# Nanobody mutations against a baseplate wedge subunit

The target is a baseplate wedge subunit from an unclassified Ishigurovirus, possibly just one domain of it.

Target sequence: MDKVNASYIAKEILTKSNQEITKTVNTIYECITDGMIRNRKTSTTFTTNYVNDFINEISKCPESIQDSVYTSIFGKFEQNGFDIDFKKSSEDPDKKSVYTVTIPVKIIVELSKNELTNSDLV

Starting nanobody, numbered sequentially along the chain: QVQLQESGGGLVQAGGSLRLSCVASGRTFSQNPMVWFRQAPGKERKFVAAIGTRFTRYAESVKGRFTISRDNAKNTVHLQMNSLKPEDTAVYYCHSYDFDTDKYYWGKGTQVTVSS

Predicted starting complex, target first:
């Protein structure tokens, strides 16, 4: 895009913001999934405080930008086959919103069937 | 319960190097990703680097200058900081998430001061 107009400026701002969101989301995703594997957890929880520790500069942005981070975390896990739930704490300002990440039982069952089938061939 | 203890901070001239260590006790260290954060005076705490068994990640401001590593036999994570700049001046915190209790743990921090 060669014209510097409102649309161009808005697009550049959104592109830079999305890049930072993506880097942050990927770091959180890797920390959580690596930990799940090493600790043999098929389900785990983490809070918005955990998320916010990785994105303190974004926390200075309008609330709509912050909600985009939380939505992107949800989408990242969903796109990679996890069940993910988000419970927002709106009744107590001191309580934190919580993500719950779970490996769907269907995936565990399918892999267990393949393991038993392969063992029978030995 | 996890306990984290940082060491290796100090005063160094710009362009110099420091090596931070974080020793973890309690639950099996090798099962948890470890993260370094830093907090400059009057500023919010910021991500520096993370290490798990399958990945490492760095903040853009430290890429190419800092290297995170771990020694699972000693339950220790290291942060090798090279080509230090005055803007690297901060308290550096080690951080871990305990997947058995779903709780976070922070060390008490170690001060790094880079003079010009």
């Amino acid at each position: 895009m060669d014209k510097v107009n409102a649309s161009y400026i808005a697009k550049e701002i959104l592109t830079k913001s999305n890049q930072e969101i993506t880097k942050t989301v990927n770091t959180i995703y890797e920390c959580i999934t690596d930990g799940m594997i090493r600790n043999r957890k098929t389900s785990t929880t983490f809070t918005t405080n955990y998320v916010n520790d990785f994105i303190n500069e974004i926390s200075k942005c309008p609330e709509s930008i912050q909600d985009s981070v939380y939505t992107s975390i949800f989408g990242k896990f969903e796109q990679n086959g996890f069940d993910i739930d988000f419970k927002k704490s709106s009744e107590d300002p001191d309580k934190k919103s919580v993500y719950t990440v779970t490996i769907p039982v269907k995936i565990i069952v399918e892999l267990s069937k393949n393991e038993l089938t392969n063992s029978d061939l030995v | 319960q996890v306990q984290l203890q940082e060491s290796g901070g100090g005063l160094v001239q710009a362009g110099g190097s420091l090596r931070l260590s974080c020793v973890a006790s309690g639950r099996t260290f090798s099962q948890n990703p470890m993260v370094w954060f830093r907090q400059a005076p009057g500023k919010e705490r910021k991500f520096v680097a993370a290490i798990g068994t399958r990945f490492t990640r760095y903040a853009e401001s430290v890429k190419g200058r800092f290297t995170i590593s771990r020694d699972n036999a000693k339950n220790t994570v290291h942060l090798q900081m090279n080509s230090l700049k005055p803007e690297d001046t901060a308290v550096y915190y080690c951080h871990s998430y305990d997947f058995d209790t779903d709780k976070y743990y922070w060390g008490k921090g170690t001060q790094v001061t880079v003079s010009s």

All structures and outcomes here are computed predictions, and none is a laboratory measurement.

## Pro33→Val and Asp102→Ile

Q: The binder's Pro33, in CDR1, rests against the target's Cys31, Asp34 and Gly35. Its Asp102, in CDR3, hydrogen-bonds to target Thr44 and Thr45. How do valine and isoleucine fare there?

A: The mutant comes out behind the starting design in the prediction and cannot be placed reliably. Isoleucine's side chain cannot hydrogen-bond, but losing proline's rigidity may matter too.

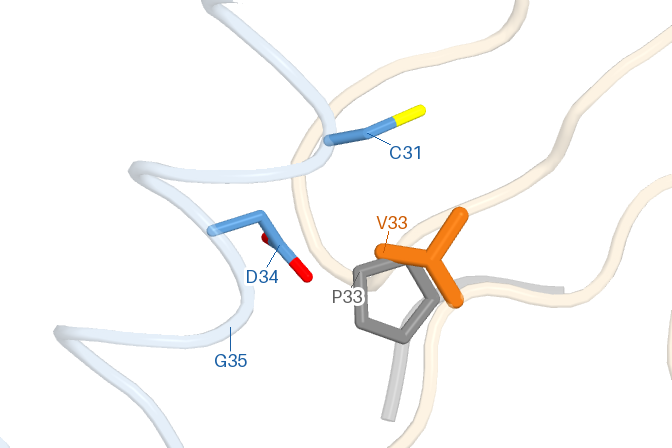
Pro33→Val beside target Cys31, Asp34 and Gly35, with the old side chain gray, the new one orange and target residues blue. Each close-up shows one of several predicted models, with close polar atoms joined by dashes; the text counts only contacts that most of the models share.

## Gln31→Asn

Q: CDR1's Gln31 leans on target Arg38 and makes a backbone hydrogen bond with target Asn39. Does a shorter amide matter?

A: The prediction is essentially level, so the starting design remains the incumbent. Asparagine keeps both contacts, which suggests that the extra length contributes little.

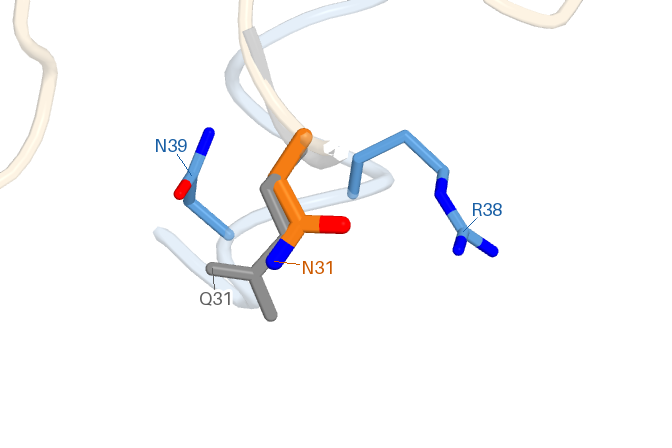
Gln31→Asn with target Arg38 and Asn39.

## Gly52→Ser

Q: Gly52, in CDR2, only grazes target Asp34. What happens with serine?

A: This is a large predicted loss, with no dependable binding arrangement. The loop may lack room for a side chain here, or need a backbone shape that favors glycine.

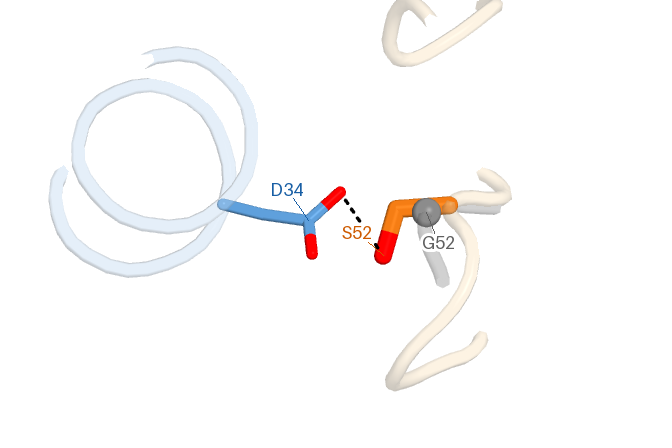
Gly52→Ser next to target Asp34.

## Phe99→Gly and Tyr104→Leu

Q: In CDR3, Phe99 nestles among target Ile32, Gly35, Asn39 and Thr44, while Tyr104 hydrogen-bonds to target Thr47 and lies against target Tyr50. What follows from glycine and leucine?

A: The pair is expected to reduce affinity sharply, and the docking becomes uncertain. Removing both rings probably strips away much of the loop's packing, though their shares cannot be separated.

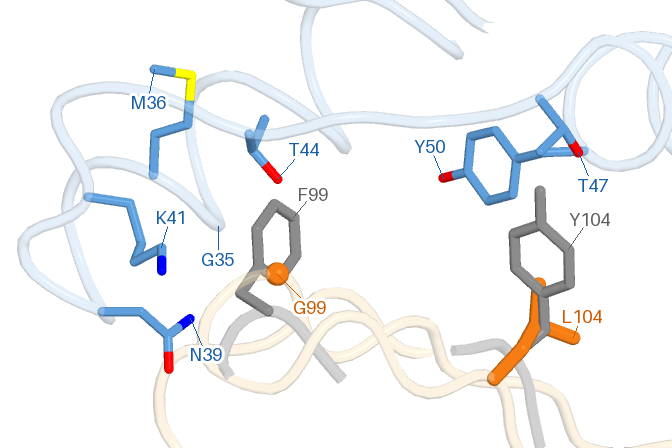
Phe99→Gly and Tyr104→Leu, overlaid on the earlier pose, with target Gly35, Asn39, Thr44, Thr47 and Tyr50.

## Arg54→Tyr and Phe55→His

Q: CDR2's Arg54 forms a salt bridge and a backbone hydrogen bond with target Asp34, hydrogen-bonds to target Thr33 and touches target Ile37. Phe55 covers target Glu30, Cys31 and Asp34. How do tyrosine and histidine compare?

A: They fall far behind in the prediction, which offers no trustworthy complex. Either the lost positive charge or the smaller, more polar ring at 55 could be responsible.

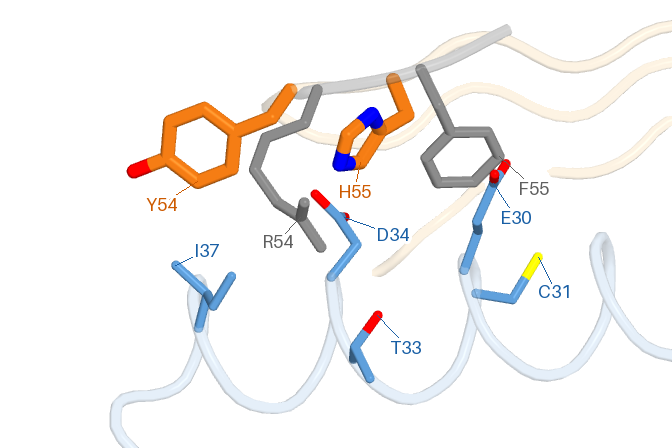
Arg54→Tyr and Phe55→His with target Glu30, Cys31, Thr33, Asp34 and Ile37.

## Thr53→Val and Tyr97→Pro

Q: Thr53, in CDR2, hydrogen-bonds to target Asp34 through both side chain and backbone, and touches target Arg38. Tyr97, in CDR3, hydrogen-bonds to the backbone of target Thr45 and meets target Tyr50. What do valine and proline do?

A: The result is a predicted loss. Val53 keeps the backbone bond and the Arg38 contact, but Pro97 makes no lasting contact. Binder Phe99 and Asp102 also lose contacts, so proline may be distorting CDR3.

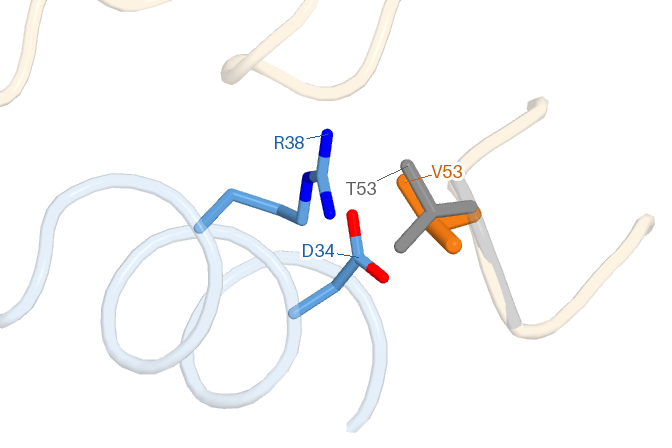
Thr53→Val with target Asp34 and Arg38.

## Val35→Trp and Tyr104→Phe

Q: CDR1's Val35 sits against target Phe54, and binder Tyr104 engages target Thr47 and Tyr50. What if the first becomes tryptophan and the second phenylalanine?

A: Predicted affinity drops steeply, and no convincing pose emerges. Tryptophan may be too bulky for valine's space, or the missing hydroxyl at 104 may be costly.

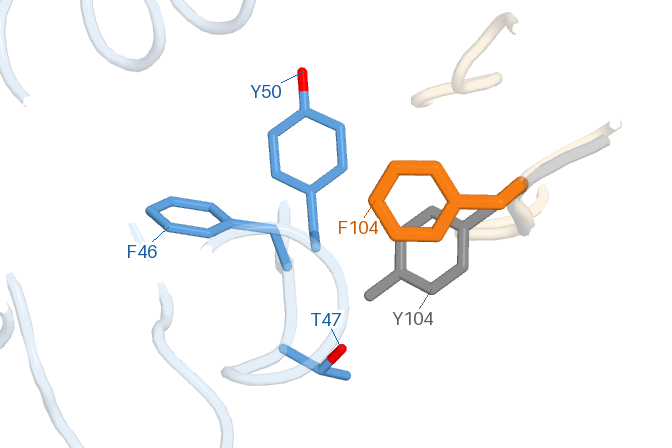
Tyr104→Phe, overlaid on the earlier pose, with target Phe46, Thr47 and Tyr50.

## Arg57→His and Tyr97→His

Q: CDR2's Arg57 lies along target Asn26 and Thr27 and forms a salt bridge with target Glu30. Binder Tyr97 reaches target Thr45 and Tyr50. How does histidine do in both places?

A: The mutant comes out ahead in the prediction and becomes the incumbent, carrying both mutations forward. His57 touches Thr27 and Glu30 and hydrogen-bonds to the latter, while His97 only brushes the target. Binder Asp102 and Tyr104 gain hydrogen bonds to the backbone of target Thr45, and Tyr104 reaches target Phe46. CDR3 may be settling closer to that strand, but neither mutation can be credited alone.

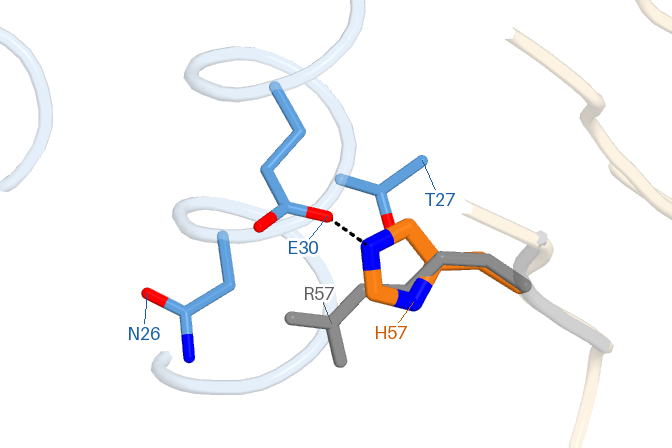
Arg57→His with target Asn26, Thr27 and Glu30.

## Phe55→Leu and Tyr104→Ile

Q: Binder Phe55 covers target Glu30, Cys31 and Asp34, and binder Tyr104 now contacts target Thr45, Phe46 and Tyr50. What comes of leucine and isoleucine?

A: A large predicted loss follows, leaving the binder's placement unresolved. Both residues are hydrophobic, so the trouble may be the loss of a flat ring at either site, or of the tyrosine hydroxyl.

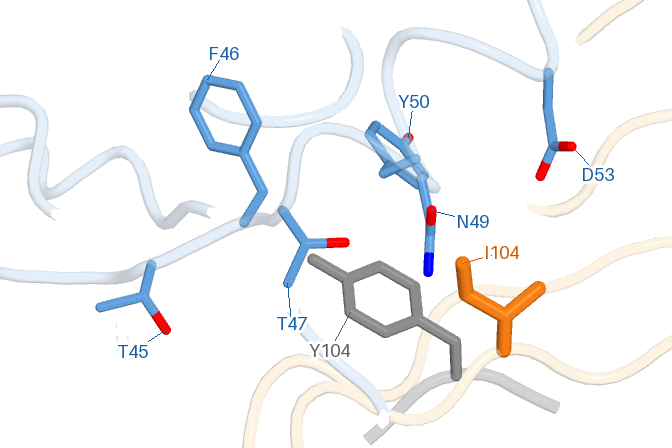
Tyr104→Ile with target Thr45, Phe46, Thr47 and Tyr50.

## Thr53→Tyr

Q: Binder Thr53 still hydrogen-bonds to target Asp34 and touches target Arg38. What does tyrosine change?

A: It is expected to enhance affinity, and Tyr53 joins the incumbent. The backbone bond to Asp34 and the Arg38 contact persist, while the side-chain bond goes. Binder Phe47 gains a backbone hydrogen bond to target Asn56, and His57 loses its bond to target Glu30. A ring plausibly offers arginine a broader surface than threonine does.

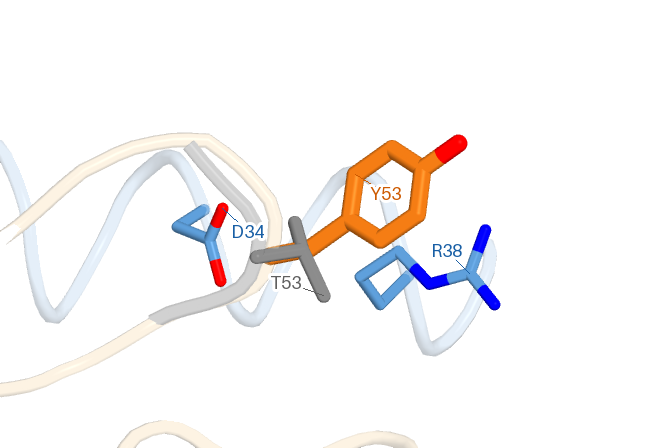
Thr53→Tyr with target Asp34 and Arg38.

## Asp100→Glu and Asp102→Glu

Q: In CDR3, Asp100 forms a salt bridge with target Lys41, and Asp102 hydrogen-bonds to target Thr44 and Thr45. What if both acids are lengthened?

A: Predicted affinity holds about steady, and neither mutation is kept. Glu100 loses the salt bridge and merely grazes target Asn39, while Glu102 still bonds to both threonines. The effects could be small, or could cancel.

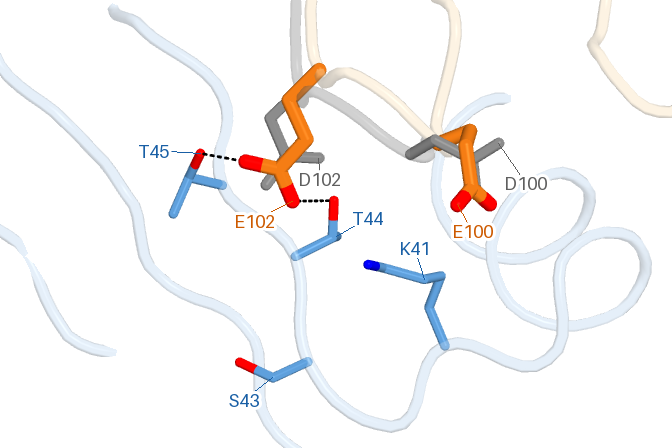
Asp100→Glu and Asp102→Glu with target Lys41, Ser43, Thr44 and Thr45.

## Gly52→Pro

Q: Binder Gly52 has only a glancing contact with target Asp34. How does proline fare?

A: It lands far behind the incumbent in the prediction. Pro52 presses on target Glu30, Cys31 and Asp34, but binder Pro33 loses Asp34 and binder Phe55 loses Cys31. Together with the serine result, this suggests that a side chain here disrupts the surrounding fit.

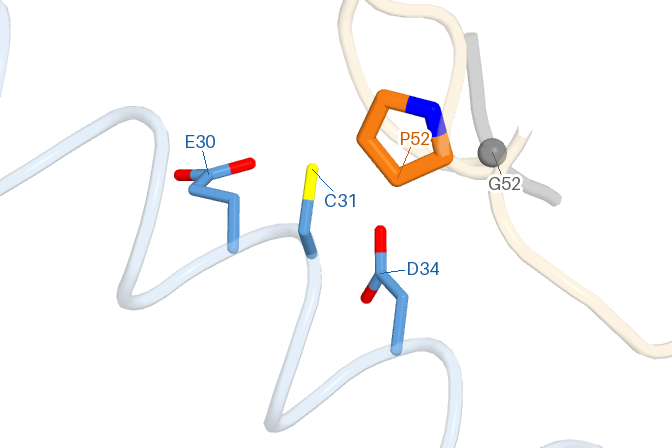
Gly52→Pro with target Glu30, Cys31 and Asp34.

## His97→Phe and Asp102→Glu

Q: Binder His97 skims target Thr44 and Thr45, to which binder Asp102 hydrogen-bonds. What do phenylalanine and glutamate bring?

A: They bring a predicted gain, and both enter the incumbent. Phe97 settles against target Phe46 and Tyr50, while Glu102 keeps the hydrogen bonds and lies against both threonines. Binder His95 also reaches target Phe54, and Tyr104 reaches target Asn49. Tighter aromatic packing is a plausible cause, although neither mutation is tested alone.

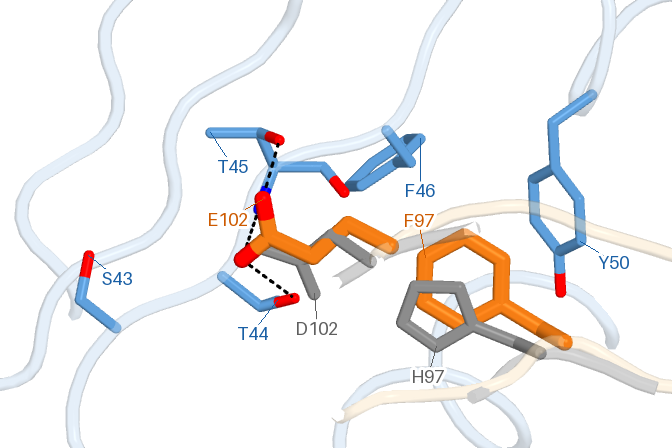
His97→Phe and Asp102→Glu with target Thr44, Thr45, Phe46 and Tyr50.

## Pro33→Leu and Tyr53→Trp

Q: Binder Pro33 rests on target Cys31, Asp34 and Gly35, and binder Tyr53 meets target Asp34 and Arg38. What is the effect of leucine and tryptophan?

A: Affinity is expected to fall heavily, and the modelled pose is unreliable. Either larger residue could crowd this stretch of target helix.

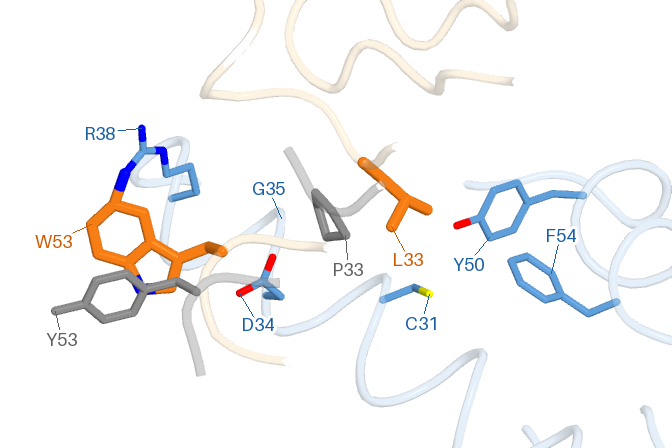
Pro33→Leu and Tyr53→Trp with target Cys31, Asp34, Gly35 and Arg38.

## Phe97→Arg

Q: Binder Phe97 sits against target Phe46 and Tyr50. How does arginine compare?

A: Arginine comes out behind in the prediction. It keeps Tyr50 and hydrogen-bonds to target Thr44 and the Thr45 backbone, but gives up Phe46. Far away, framework Glu44 loses contacts with target Glu57, Ile58 and Ser59. The new bonds apparently do not repay placing a charge in an aromatic patch.

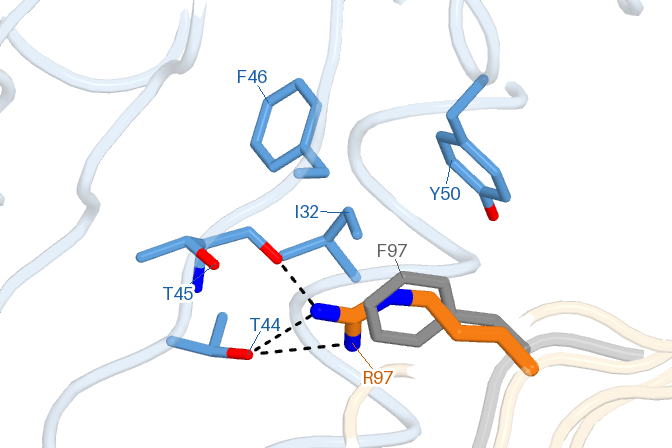
Phe97→Arg with target Ile32, Thr44, Thr45, Phe46 and Tyr50.

## Phe55→Trp

Q: Binder Phe55 lies over target Glu30, Cys31 and Asp34. What does a larger ring do?

A: The predicted loss is large. Trp55 touches the same residues, so its own contacts do not explain the drop. Binder Gln31 loses its bond to target Asn39 and framework Glu44 loses contacts, hinting that the bulk shifts the whole binder.

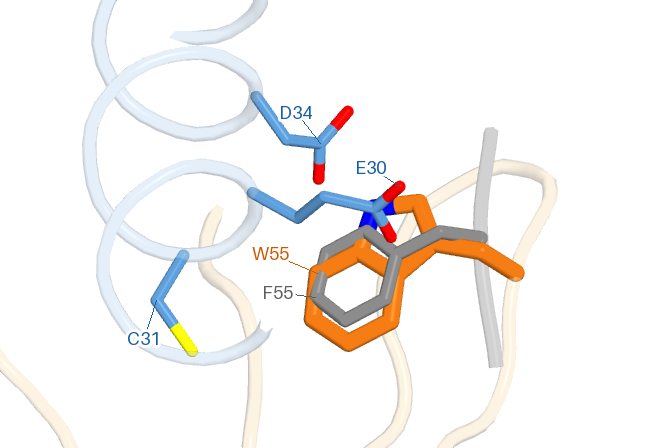
Phe55→Trp with target Glu30, Cys31 and Asp34.

## Pro33→Ser and Asp100→Tyr

Q: Binder Pro33 contacts target Cys31, Asp34 and Gly35, while binder Asp100 pairs with target Lys41. How do serine and tyrosine perform?

A: They are expected to reduce affinity. Ser33 retains only Cys31, and Tyr100 finds no stable partner. Poorer packing on the helix, the missing salt bridge or both could account for this.

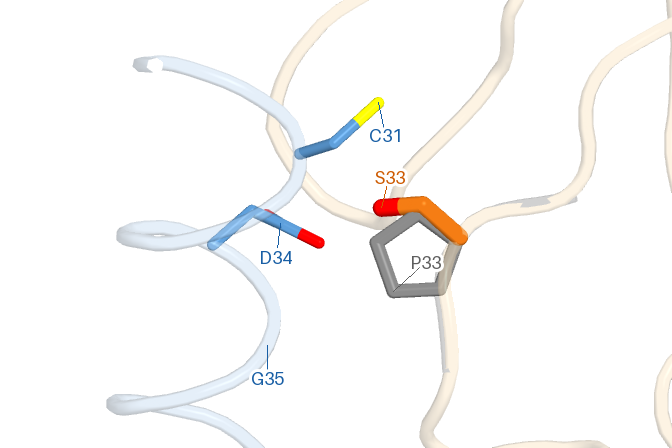
Pro33→Ser with target Cys31, Asp34 and Gly35.

## Ser30→Thr and Tyr53→Asn

Q: CDR1's Ser30 just brushes target Arg38. Binder Tyr53 leans on that arginine and makes a backbone hydrogen bond with target Asp34. What happens with threonine and asparagine?

A: The mutant trails the incumbent in the prediction. Thr30 makes no consistent contact, Asn53 keeps both of tyrosine's, and binder Gln31 loses its bond to target Asn39. Less coverage of Arg38 would fit the earlier result for tyrosine, but Thr30 may contribute.

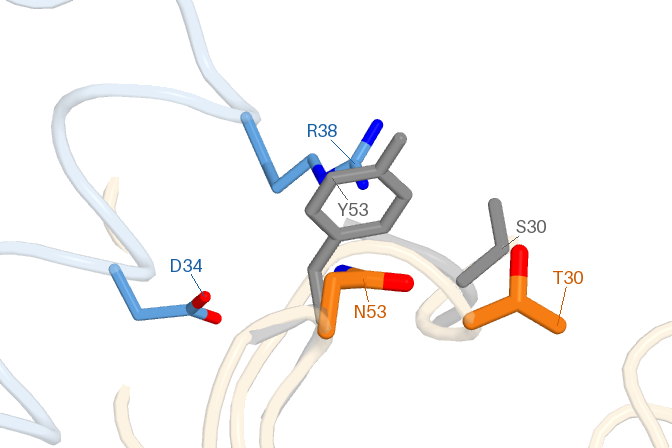
Ser30→Thr and Tyr53→Asn with target Asp34 and Arg38.

## Glu102→Arg

Q: Binder Glu102 lies against target Thr44 and Thr45 and hydrogen-bonds to both. What does reversing its charge do?

A: The reversal gives a predicted loss. Arg102 still touches the threonines but forms no hydrogen bonds with them, and binder Phe97 loses target Phe46 and Tyr50. An acid that accepts hydrogen bonds here probably helps seat the rest of CDR3.

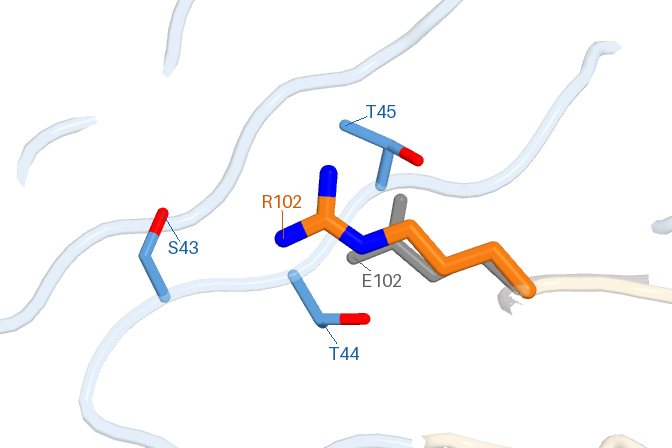
Glu102→Arg with target Ser43, Thr44 and Thr45.

## What this target wants from a binder

The best design carries Thr53→Tyr, Arg57→His, Tyr97→Phe and Asp102→Glu. It comes out far ahead of the start in the prediction, with a confidently modelled interface.

Final sequence: QVQLQESGGGLVQAGGSLRLSCVASGRTFSQNPMVWFRQAPGKERKFVAAIGYRFTHYAESVKGRFTISRDNAKNTVHLQMNSLKPEDTAVYYCHSFDFDTEKYYWGKGTQVTVSS

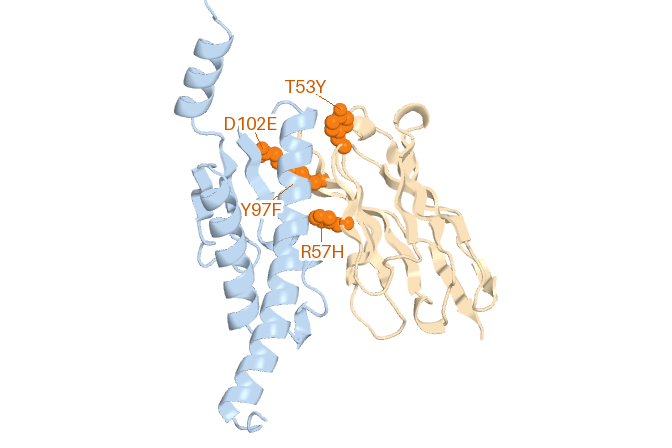
The final complex, with the target pale blue, the binder pale orange and side chains that differ from the start as orange spheres.

Along the target helix around Glu30 to Arg38, the predictions favor a close fit: binder Pro33, no side chain at 52, tyrosine at 53 and phenylalanine at 55. Binder Arg54 and His57 flank this patch, though neither is tested alone.

In CDR3, they favor rings and well-placed acids. Binder Phe97 and Tyr104 meet target Tyr50, with Phe97 also reaching target Phe46, and Phe99 sits between the helix and the strand. An acid at binder position 102 bonds to target Thr44 and Thr45, while Asp100 pairs with target Lys41. The framework adds contacts through Phe37 and Phe47 on target Phe54, and Glu44 and Lys46 around target Glu57.

The predictions most clearly disfavor serine or proline at binder position 52, tryptophan at 55 and arginine at 97 or 102. Every mutant replacing Pro33 or Tyr104 also falls behind, though always with a second mutation. Added contacts alone do not ensure a predicted gain, since they can come at the expense of the fit elsewhere.